The target is a bacterial acylphosphatase.

Target sequence: MITRFRLHIQGKVQGVFYRKSAQIHALSLNLKGWVRNLPDGSVEAEIEGDPEACQAMIQWCRQGPPMAQIRDVAVEEIPVCGDTQFIVRK

Starting antibody Fv, numbered sequentially along each chain: VH: EVQLQQSGPELVKPGASVKISCKASGYTFTSFKINWMKQSPEKSLEWIGEINTGSGSTTDNQKFKAKATLTVDKSSSTAYMQLKSLTSEDSAVYYCARLPHFYWGQGTSVTVSS VL: DIVLTQSPASLAVSLGQRATISCRASESLTIEGVNLVQWYQQKPGQPPKVLIYAGSYLRSGVPARFSGSGSGTDFSLNIHPVEEDDIAMYFCQQSIKKPTTFGGGTKLEIK

Folding the sequences together gives this model.
């Protein structure tokens, strides 16, 4: 069984290596999808893979890398789309 | 419920070969690599290698490259490890595990005796 | 290969007290703020069970009395308070480089 989630991460989350750290963590969990910065200073991600691995990634996103300050992580389950990589996206 | 069910214990003579199976259920077999580990009584766990279950390609620990051969059968959702030219040093419990290492098989005991 | 050295090799702790297990690596296990280190519990006759991934993140269903910390080359597993169910072997594992390697293990007993 494979699940997919959209995440909207708010706080001090840009300029703190959030996207690169997220990519490394997602790859260590064998997750696919992407992460990007939004113009309003937030970060958006989509993660796809094993349900337990997705939950682990969501928990990581609530903490982030050391310099990040997370105010909120909104989570929405969405349809699987079959990504084969996890990329940092513009 | 992800499960990895391994084949039963093996008691074999030196010089023989053994093929251990690891049958996967509860998920899409080709979406996750299978890793193999060796655990002998006096030693820590050692990583033998992993197999991409979709392509059949492997990444092997050089220490085990001449000893172990990893294969898959997609139609039965089963990974295999063949150990050849067995010696007493090969007596151990062998595990398969799905990456990430959240799901382990129950282990297969191999005993090599003269 | 990256060598992981666990200490102590065995540890006897009274019920309700703290157990601390150290894992030291021959090279850094941290890349871009991510610790590629797992902790496992193994009881006799059973496969290893992951308790903590990425240095400090508890697997779902693992009691909060387990915690992991550290970065770089120095990592720790803490169990507080220790309960009878915690009698087991404990291993650290690095996943930053292949071949992935394991610590030699720590046996936890109740005094």
């Amino acid at each position: 069984m494979i699940t997919r989630f959209r995440l909207h991460i708010q706080g001090k989350v840009q300029g703190v290596f959030y996207r690169k750290s997220a990519q490394i963590h997602a790859l260590s969990l064998n997750l696919k999808g992407w992460v990007r910065n939004l113009p309003d200073g937030s970060v958006e991600a989509e993660i796809e893979g094993d349900p337990e691995a997705c939950q682990a990634m969501i928990q990581w996103c609530r903490q982030g890398p050391p310099m990040a300050q997370i105010r909120d992580v909104a989570v929405e389950e969405i349809p699987v789309c079959g990504d084969t990589q996890f990329i940092v996206r513009k | 419920e992800v499960q990895l069910q391994q084949s039963g214990p093996e008691l074999v003579k030196p010089g023989a070969s053994v093929k251990i199976s690891c049958k996967a259920s509860g998920y899409t077999f080709t979406s996750f690599k299978i890793n193999w580990m060796k655990q002998s009584p006096e030693k820590s766990l050692e990583w033998i290698g992993e197999i991409n279950t979709g392509s059949g390609s492997t990444t092997d620990n050089q220490k085990f490259k001449a000893k172990a051969t990893l294969t898959v059968d997609k139609s039965s959702s089963t990974a295999y490890m063949q150990l050849k030219s067995l010696t007493s040093e090969d007596s151990a419990v062998y595990y398969c595990a799905r990456l990430p290492h959240f799901y382990w098989g129950q282990g297969t005991s191999v005993t090599v005796s003269s | 290969d990256i060598v992981l050295t666990q200490s102590p090799a065995s540890l006897a702790v009274s019920l309700g007290q703290r157990a601390t297990i150290s894992c030291r690596a021959s090279e850094s296990l941290t890349i871009e703020g991510v610790n590629l280190v797992q902790w496992y519990q193994q009881k006799p006759g059973q496969p290893p069970k992951v308790l903590i991934y990425a240095g400090s993140y508890l697997r779902s269903g693992v009691p909060a009395r387990f915690s992991g910390s550290g970065s770089g080359t120095d990592f720790s597993l803490n169990i507080h308070p220790v309960e009878e169910d915690d009698i087991a072997m404990y291993f650290c594992q690095q996943s930053i480089k292949k071949p992935t390697t394991f610590g030699g293990g720590t046996k936890l007993e109740i005094k």

All structures and binding outcomes below are computational estimates, and none has been measured.

## Trial 1: light-chain E32I+Y57S

Light-chain E32 in CDR-L1 contacts target K20 and I24 and forms a backbone hydrogen bond to S21. Light-chain Y57 in CDR-L2 lies against target W60 and Q63, hydrogen-bonding to the latter. The E32I+Y57S variant's predicted affinity stays about level with that of the parent, here the starting design, which is retained.

The isoleucine keeps the old contacts and adds target F17, while the serine makes no lasting contact. A hydrophobic gain may offset the lost ring, or both replacements may matter little.

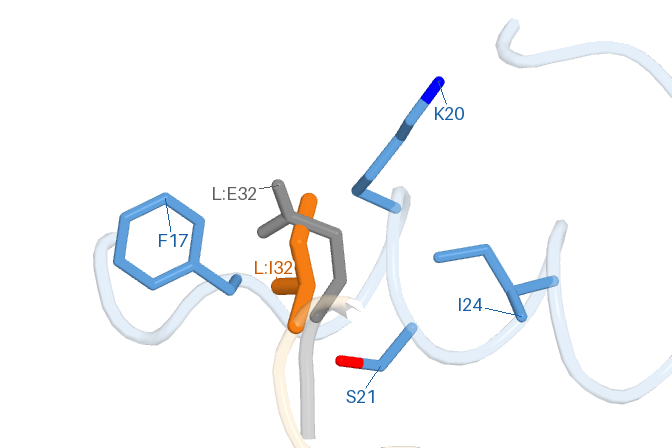
Light-chain E32I, with the old side chain in gray, the new one in orange, and target F17, K20, S21 and I24 in blue. Here and below, any dashes link polar atoms that lie close in one sampled model; the description keeps to bonds found in a majority of the models.

## Trial 2: light-chain V34L

Light-chain V34 in CDR-L1 sits against target S21 and I24, both in a helix. By the predictions, V34L is a large loss for binding, and valine stays. The variant cannot be placed reliably on the target. The longer leucine may not fit where a compact valine meets the helix.

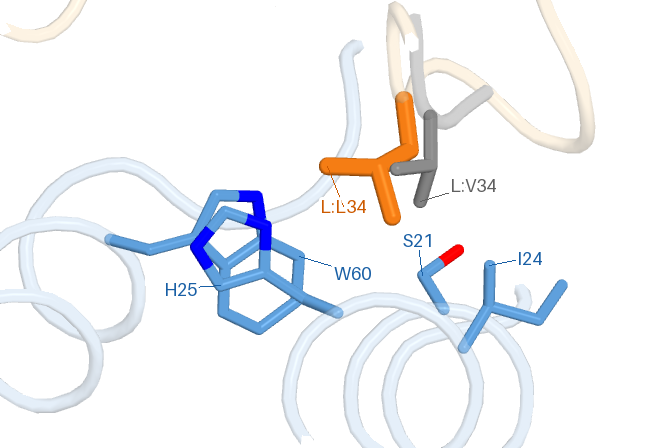
Light-chain V34L with target S21, I24, H25 and W60.

## Trial 3: heavy-chain F102L

Heavy-chain F102 in CDR-H3 rests on target L29 and E52. Of the parent and the F102L variant, the better predicted binder is the parent, which is kept. No dependable complex emerges for the variant, but leucine plausibly covers this surface less well than a broad, flat ring.

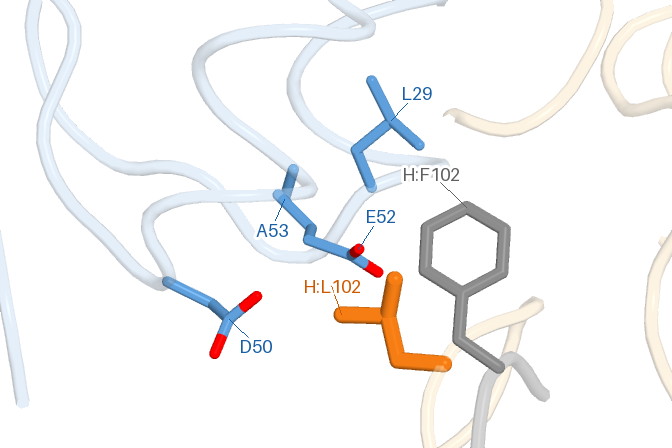
Heavy-chain F102L with target L29, D50, E52 and A53.

## Trial 4: heavy-chain F102R + light-chain Y53L

Heavy-chain F102 touches target L29 and E52. Light-chain Y53, a framework residue, contacts target H25, L29 and A56 and hydrogen-bonds to the A56 backbone. Modelled engagement of the target by the F102R+Y53L variant wanes sharply, and neither replacement is kept.

The variant's contacts are uncertain. Placing a charge beside the hydrophobic target L29 may be costly, although this trial cannot separate the two replacements.

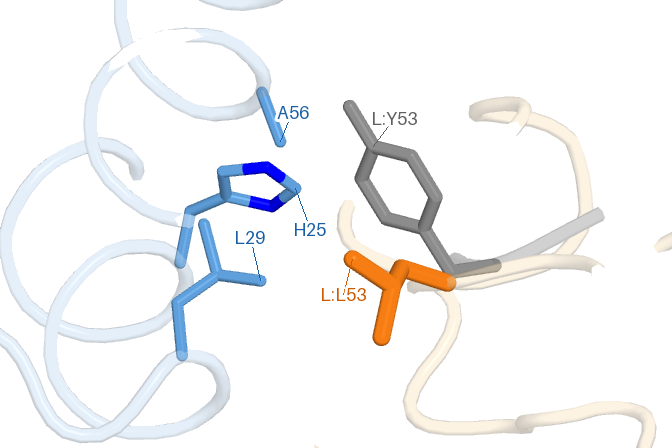
Light-chain Y53L with target H25, L29 and A56.

## Trial 5: heavy-chain T28L + light-chain R59G

Heavy-chain T28 in CDR-H1 only grazes target M1, while light-chain R59 in CDR-L2 forms a salt bridge with target E52. With T28L+R59G, the binder is predicted to hold the target far less firmly, so the parent stands.

The model finds no trustworthy binding arrangement. Glycine cannot form the salt bridge, which is a likely cause, though T28L may contribute.

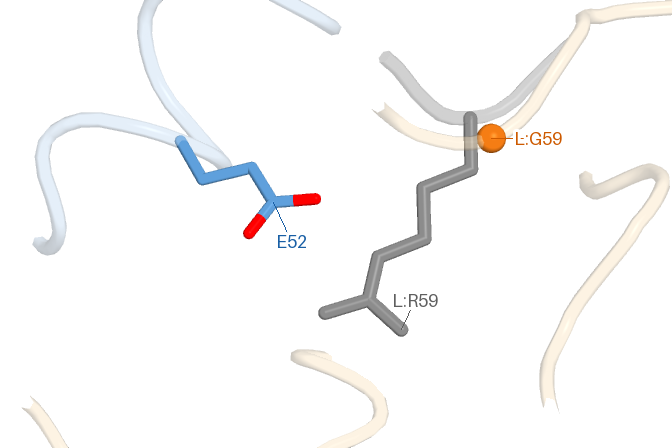
Light-chain R59G, overlaid on the parent's pose, with target E52.

## Trial 6: light-chain Y53F+Y57R

Light-chain Y53 lies against target H25, L29 and A56, and light-chain Y57 against target W60 and Q63. They hydrogen-bond to the A56 backbone and Q63, respectively. Computed binding after Y53F+Y57R is far worse than that of the parent, and the pair is dropped.

The new contacts cannot be assigned with confidence. Since serine at light-chain 57 is tolerated in trial 1, losing that ring seems an insufficient explanation. The arginine's charge, the missing hydroxyl at light-chain 53, or their combination may be responsible.

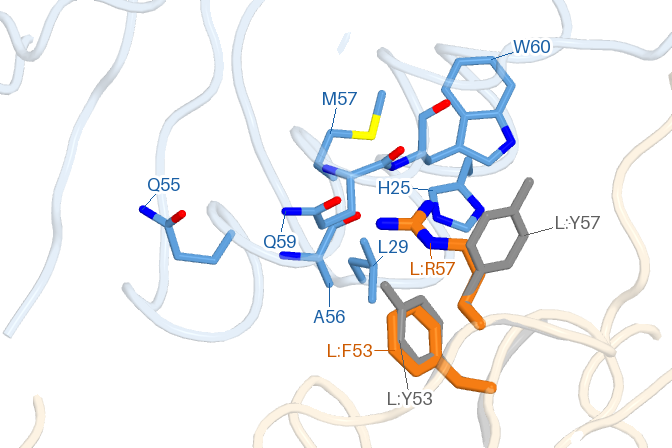
Light-chain Y53F+Y57R, overlaid on the parent's pose, with target residues including H25, L29, A56, Q59 and W60.

## Trial 7: heavy-chain G26N

Heavy-chain G26 in CDR-H1 makes only marginal contact with target M1. The G26N variant's affinity is expected to stay about level with the parent's, and glycine remains. The asparagine is equally peripheral, although heavy-chain F32 picks up target I2. Position 26 probably lies too near the rim for this replacement to matter.

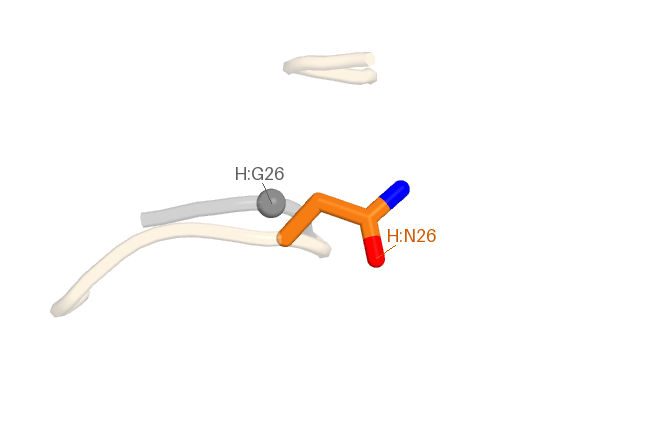
Heavy-chain G26N, with no target residue near enough to be drawn.

## Trial 8: light-chain R59Y

Light-chain R59 lies along target E52 and pairs with its negative charge. In the model, R59Y is a large loss for binding, and arginine is retained. The variant has no well-defined position on the target. Tyrosine offers bulk and a hydroxyl but no positive charge, so this result, together with trial 5, suggests that the salt bridge is important.

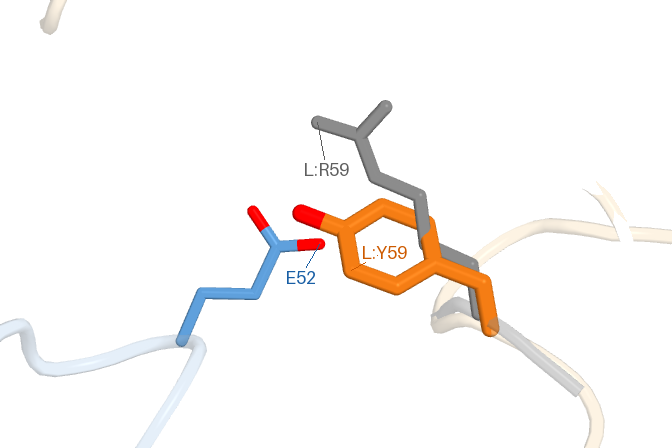
Light-chain R59Y, overlaid on the parent's pose, with target E52.

## Trial 9: heavy-chain L99F

Heavy-chain L99 in CDR-H3 just brushes target N30. Of the parent and the L99F variant, the better predicted binder is the variant by a wide margin, and it becomes the parent.

The phenylalanine settles against target S28 and N30. Elsewhere, heavy-chain F32 gains contact with target I2, and light-chain L36 with target I24. The ring probably fills space where the target's helix gives way to a loop, and may help both chains seat more closely.

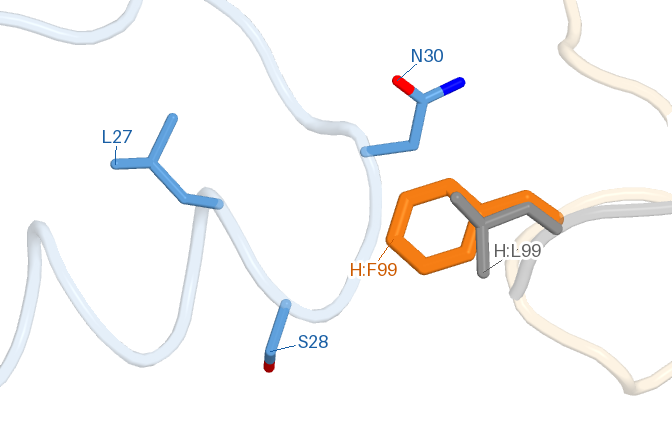
Heavy-chain L99F with target L27, S28 and N30.

## Trial 10: heavy-chain F99Y

This replacement adds a hydroxyl to the ring that contacts target S28 and N30. Predicted engagement of the target by the F99Y variant wanes, so phenylalanine stays.

The tyrosine still touches target N30 and hydrogen-bonds to the backbone of L27 and S28, but light-chain Y57 loses its hydrogen bond to target Q63. The new bonds may not repay the cost of stripping water from the hydroxyl, or may shift the binder unfavorably.

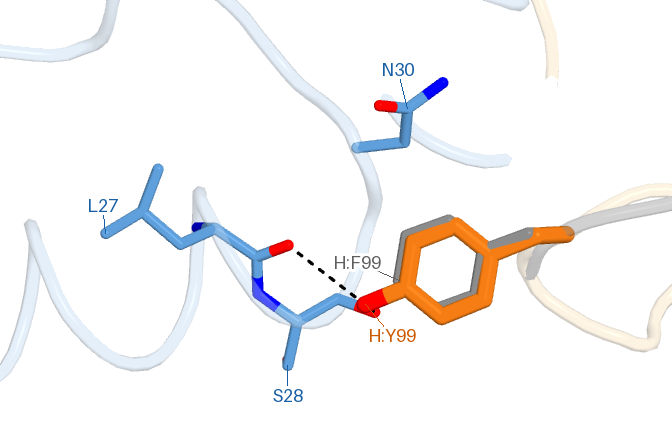
Heavy-chain F99Y with target L27, S28 and N30.

## Trial 11: light-chain E32A+Y57F

Light-chain E32 contacts target K20 and I24, with a backbone hydrogen bond to S21. In this parent, light-chain Y57 rests on target Q59 and W60 and hydrogen-bonds to Q63. With E32A+Y57F, the binder is predicted to hold the target more firmly, and both replacements carry forward.

The alanine keeps only the backbone bond, while the phenylalanine lies against target Q59, W60 and Q63. Both the glutamate side chain and the tyrosine hydroxyl appear dispensable. Burying fewer polar groups may help, but neither replacement can be credited alone.

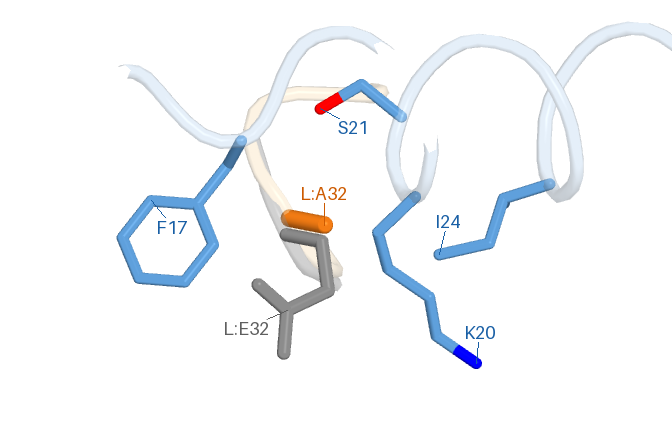
Light-chain E32A with target F17, K20, S21 and I24.

## Trial 12: heavy-chain F32H

Heavy-chain F32 in CDR-H1 touches target loop residues I2 and D50. Computed binding after F32H is better than that of the parent, and the variant takes its place. The histidine trades those contacts for one with target N30. A smaller ring able to form hydrogen bonds probably suits this largely polar patch better.

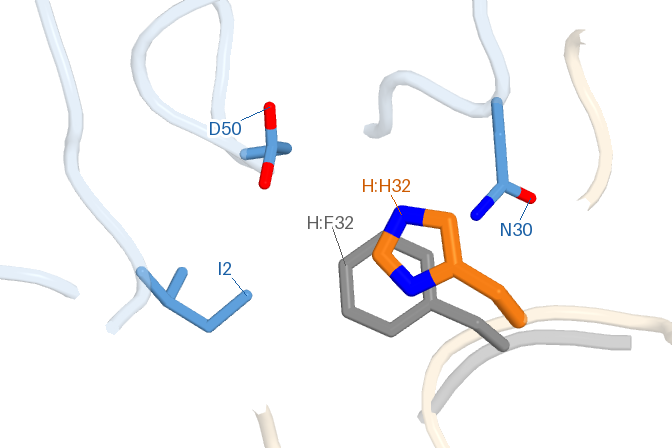
Heavy-chain F32H with target I2, N30 and D50.

## Trial 13: light-chain Y53P

Light-chain Y53 now contacts target H25 and A56 and hydrogen-bonds to Q59 and the A56 backbone. The Y53P variant's predicted affinity sinks below the parent's, and tyrosine is kept.

The proline scarcely reaches target L29 and A56. Lost contacts may be only part of the cause, since proline also restricts the backbone and could distort the framework leading into CDR-L2.

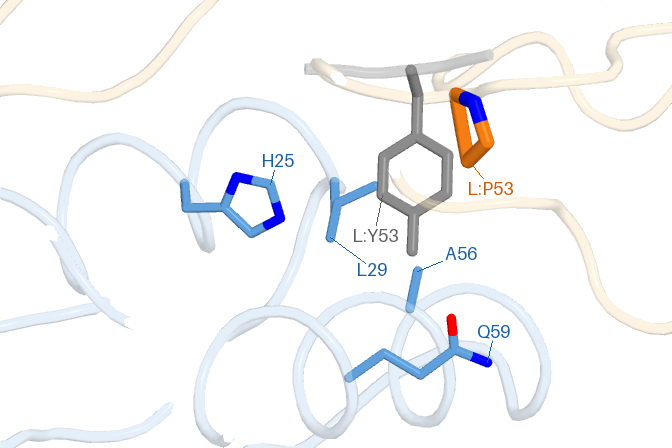
Light-chain Y53P with target H25, L29, A56 and Q59.

## Trial 14: heavy-chain S31T+H101L

Heavy-chain S31 in CDR-H1 forms a backbone hydrogen bond to target N30, while heavy-chain H101 in CDR-H3 has no persistent target contact. By the predictions, S31T+H101L is a gain for binding, and the variant becomes the parent.

The threonine preserves the bond and adds contact with target I2, plausibly through its extra methyl group. The leucine makes no stable target contact but could influence the shape of CDR-H3, so the gain belongs to the pair.

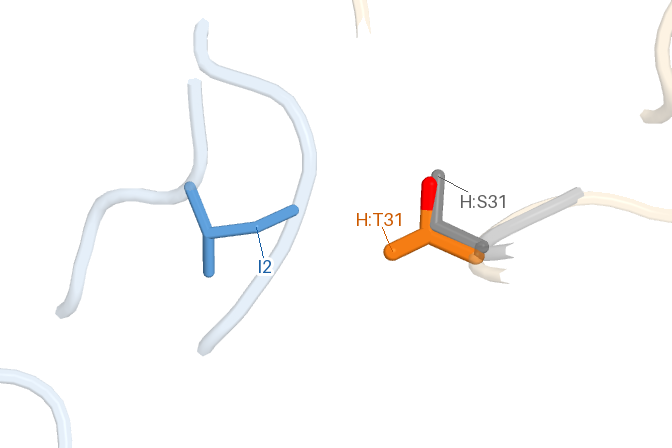
Heavy-chain S31T with target I2.

## Trial 15: light-chain L36R+Y53L

Light-chain L36 in CDR-L1 touches target I24, and light-chain Y53 rests on target H25 and A56, now without hydrogen bonds. Of the parent and the L36R+Y53L variant, neither is clearly the better predicted binder, and the parent is retained.

The arginine only skims target I24 and S28, as the leucine does target L29 and A56. Heavy-chain T31 also loses target I2, and light-chain V34 loses target H25. These thinner contacts do not explain the level result. It does suggest that light-chain 53 need not be aromatic, and hints at heavy-chain F102R as the greater liability in trial 4, although the parents differ.

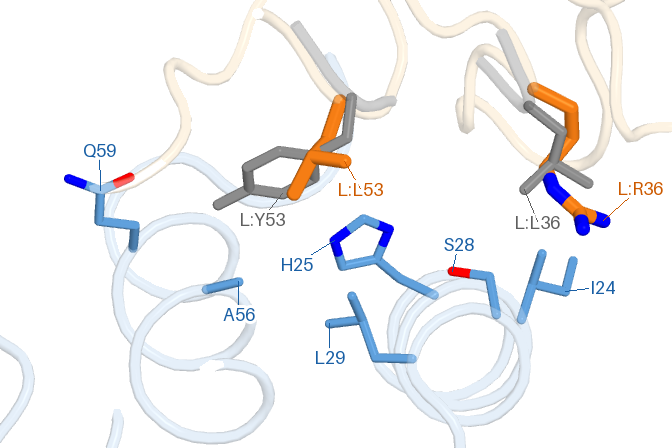
Light-chain L36R+Y53L with target I24, H25, S28, L29, A56 and Q59.

## The resulting design

The best design comes from trial 14 and carries heavy-chain S31T+F32H+L99F+H101L and light-chain E32A+Y57F. It is predicted to bind far better than the starting design, and its interface is modelled with confidence.

Final sequence: VH: EVQLQQSGPELVKPGASVKISCKASGYTFTTHKINWMKQSPEKSLEWIGEINTGSGSTTDNQKFKAKATLTVDKSSSTAYMQLKSLTSEDSAVYYCARFPLFYWGQGTSVTVSS VL: DIVLTQSPASLAVSLGQRATISCRASESLTIAGVNLVQWYQQKPGQPPKVLIYAGSFLRSGVPARFSGSGSGTDFSLNIHPVEEDDIAMYFCQQSIKKPTTFGGGTKLEIK

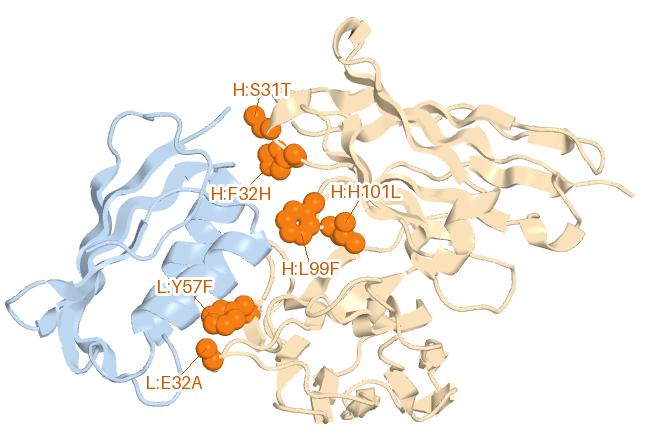
The whole final complex, with the target in pale blue, the binder in pale orange, and side chains that differ from the start as orange spheres.

## What the predictions favor

At the target's acidic patch, the predictions favor complementary charge. Light-chain R59 pairs with target E52, and both variants lacking it fare far worse. Heavy-chain R98 pairs with target D50 and heavy-chain Y103 hydrogen-bonds to target E52, though neither is varied.

Around target S28, L29 and N30, they favor phenylalanine at heavy-chain 99 and histidine at heavy-chain 32, which hydrogen-bonds to target N30 in the final model. Phenylalanine is also preferred at heavy-chain 102, against target E52. Along the helix bearing target S21, I24 and H25, a compact valine suits light-chain 34. Support for threonine at heavy-chain 31, alanine at light-chain 32 and phenylalanine at light-chain 57 comes only from paired replacements.

The predictions argue against removing the charge at light-chain 59, lengthening light-chain 34 to leucine, losing the ring at heavy-chain 102, adding a hydroxyl at heavy-chain 99, placing proline at light-chain 53, or combining light-chain Y53F+Y57R.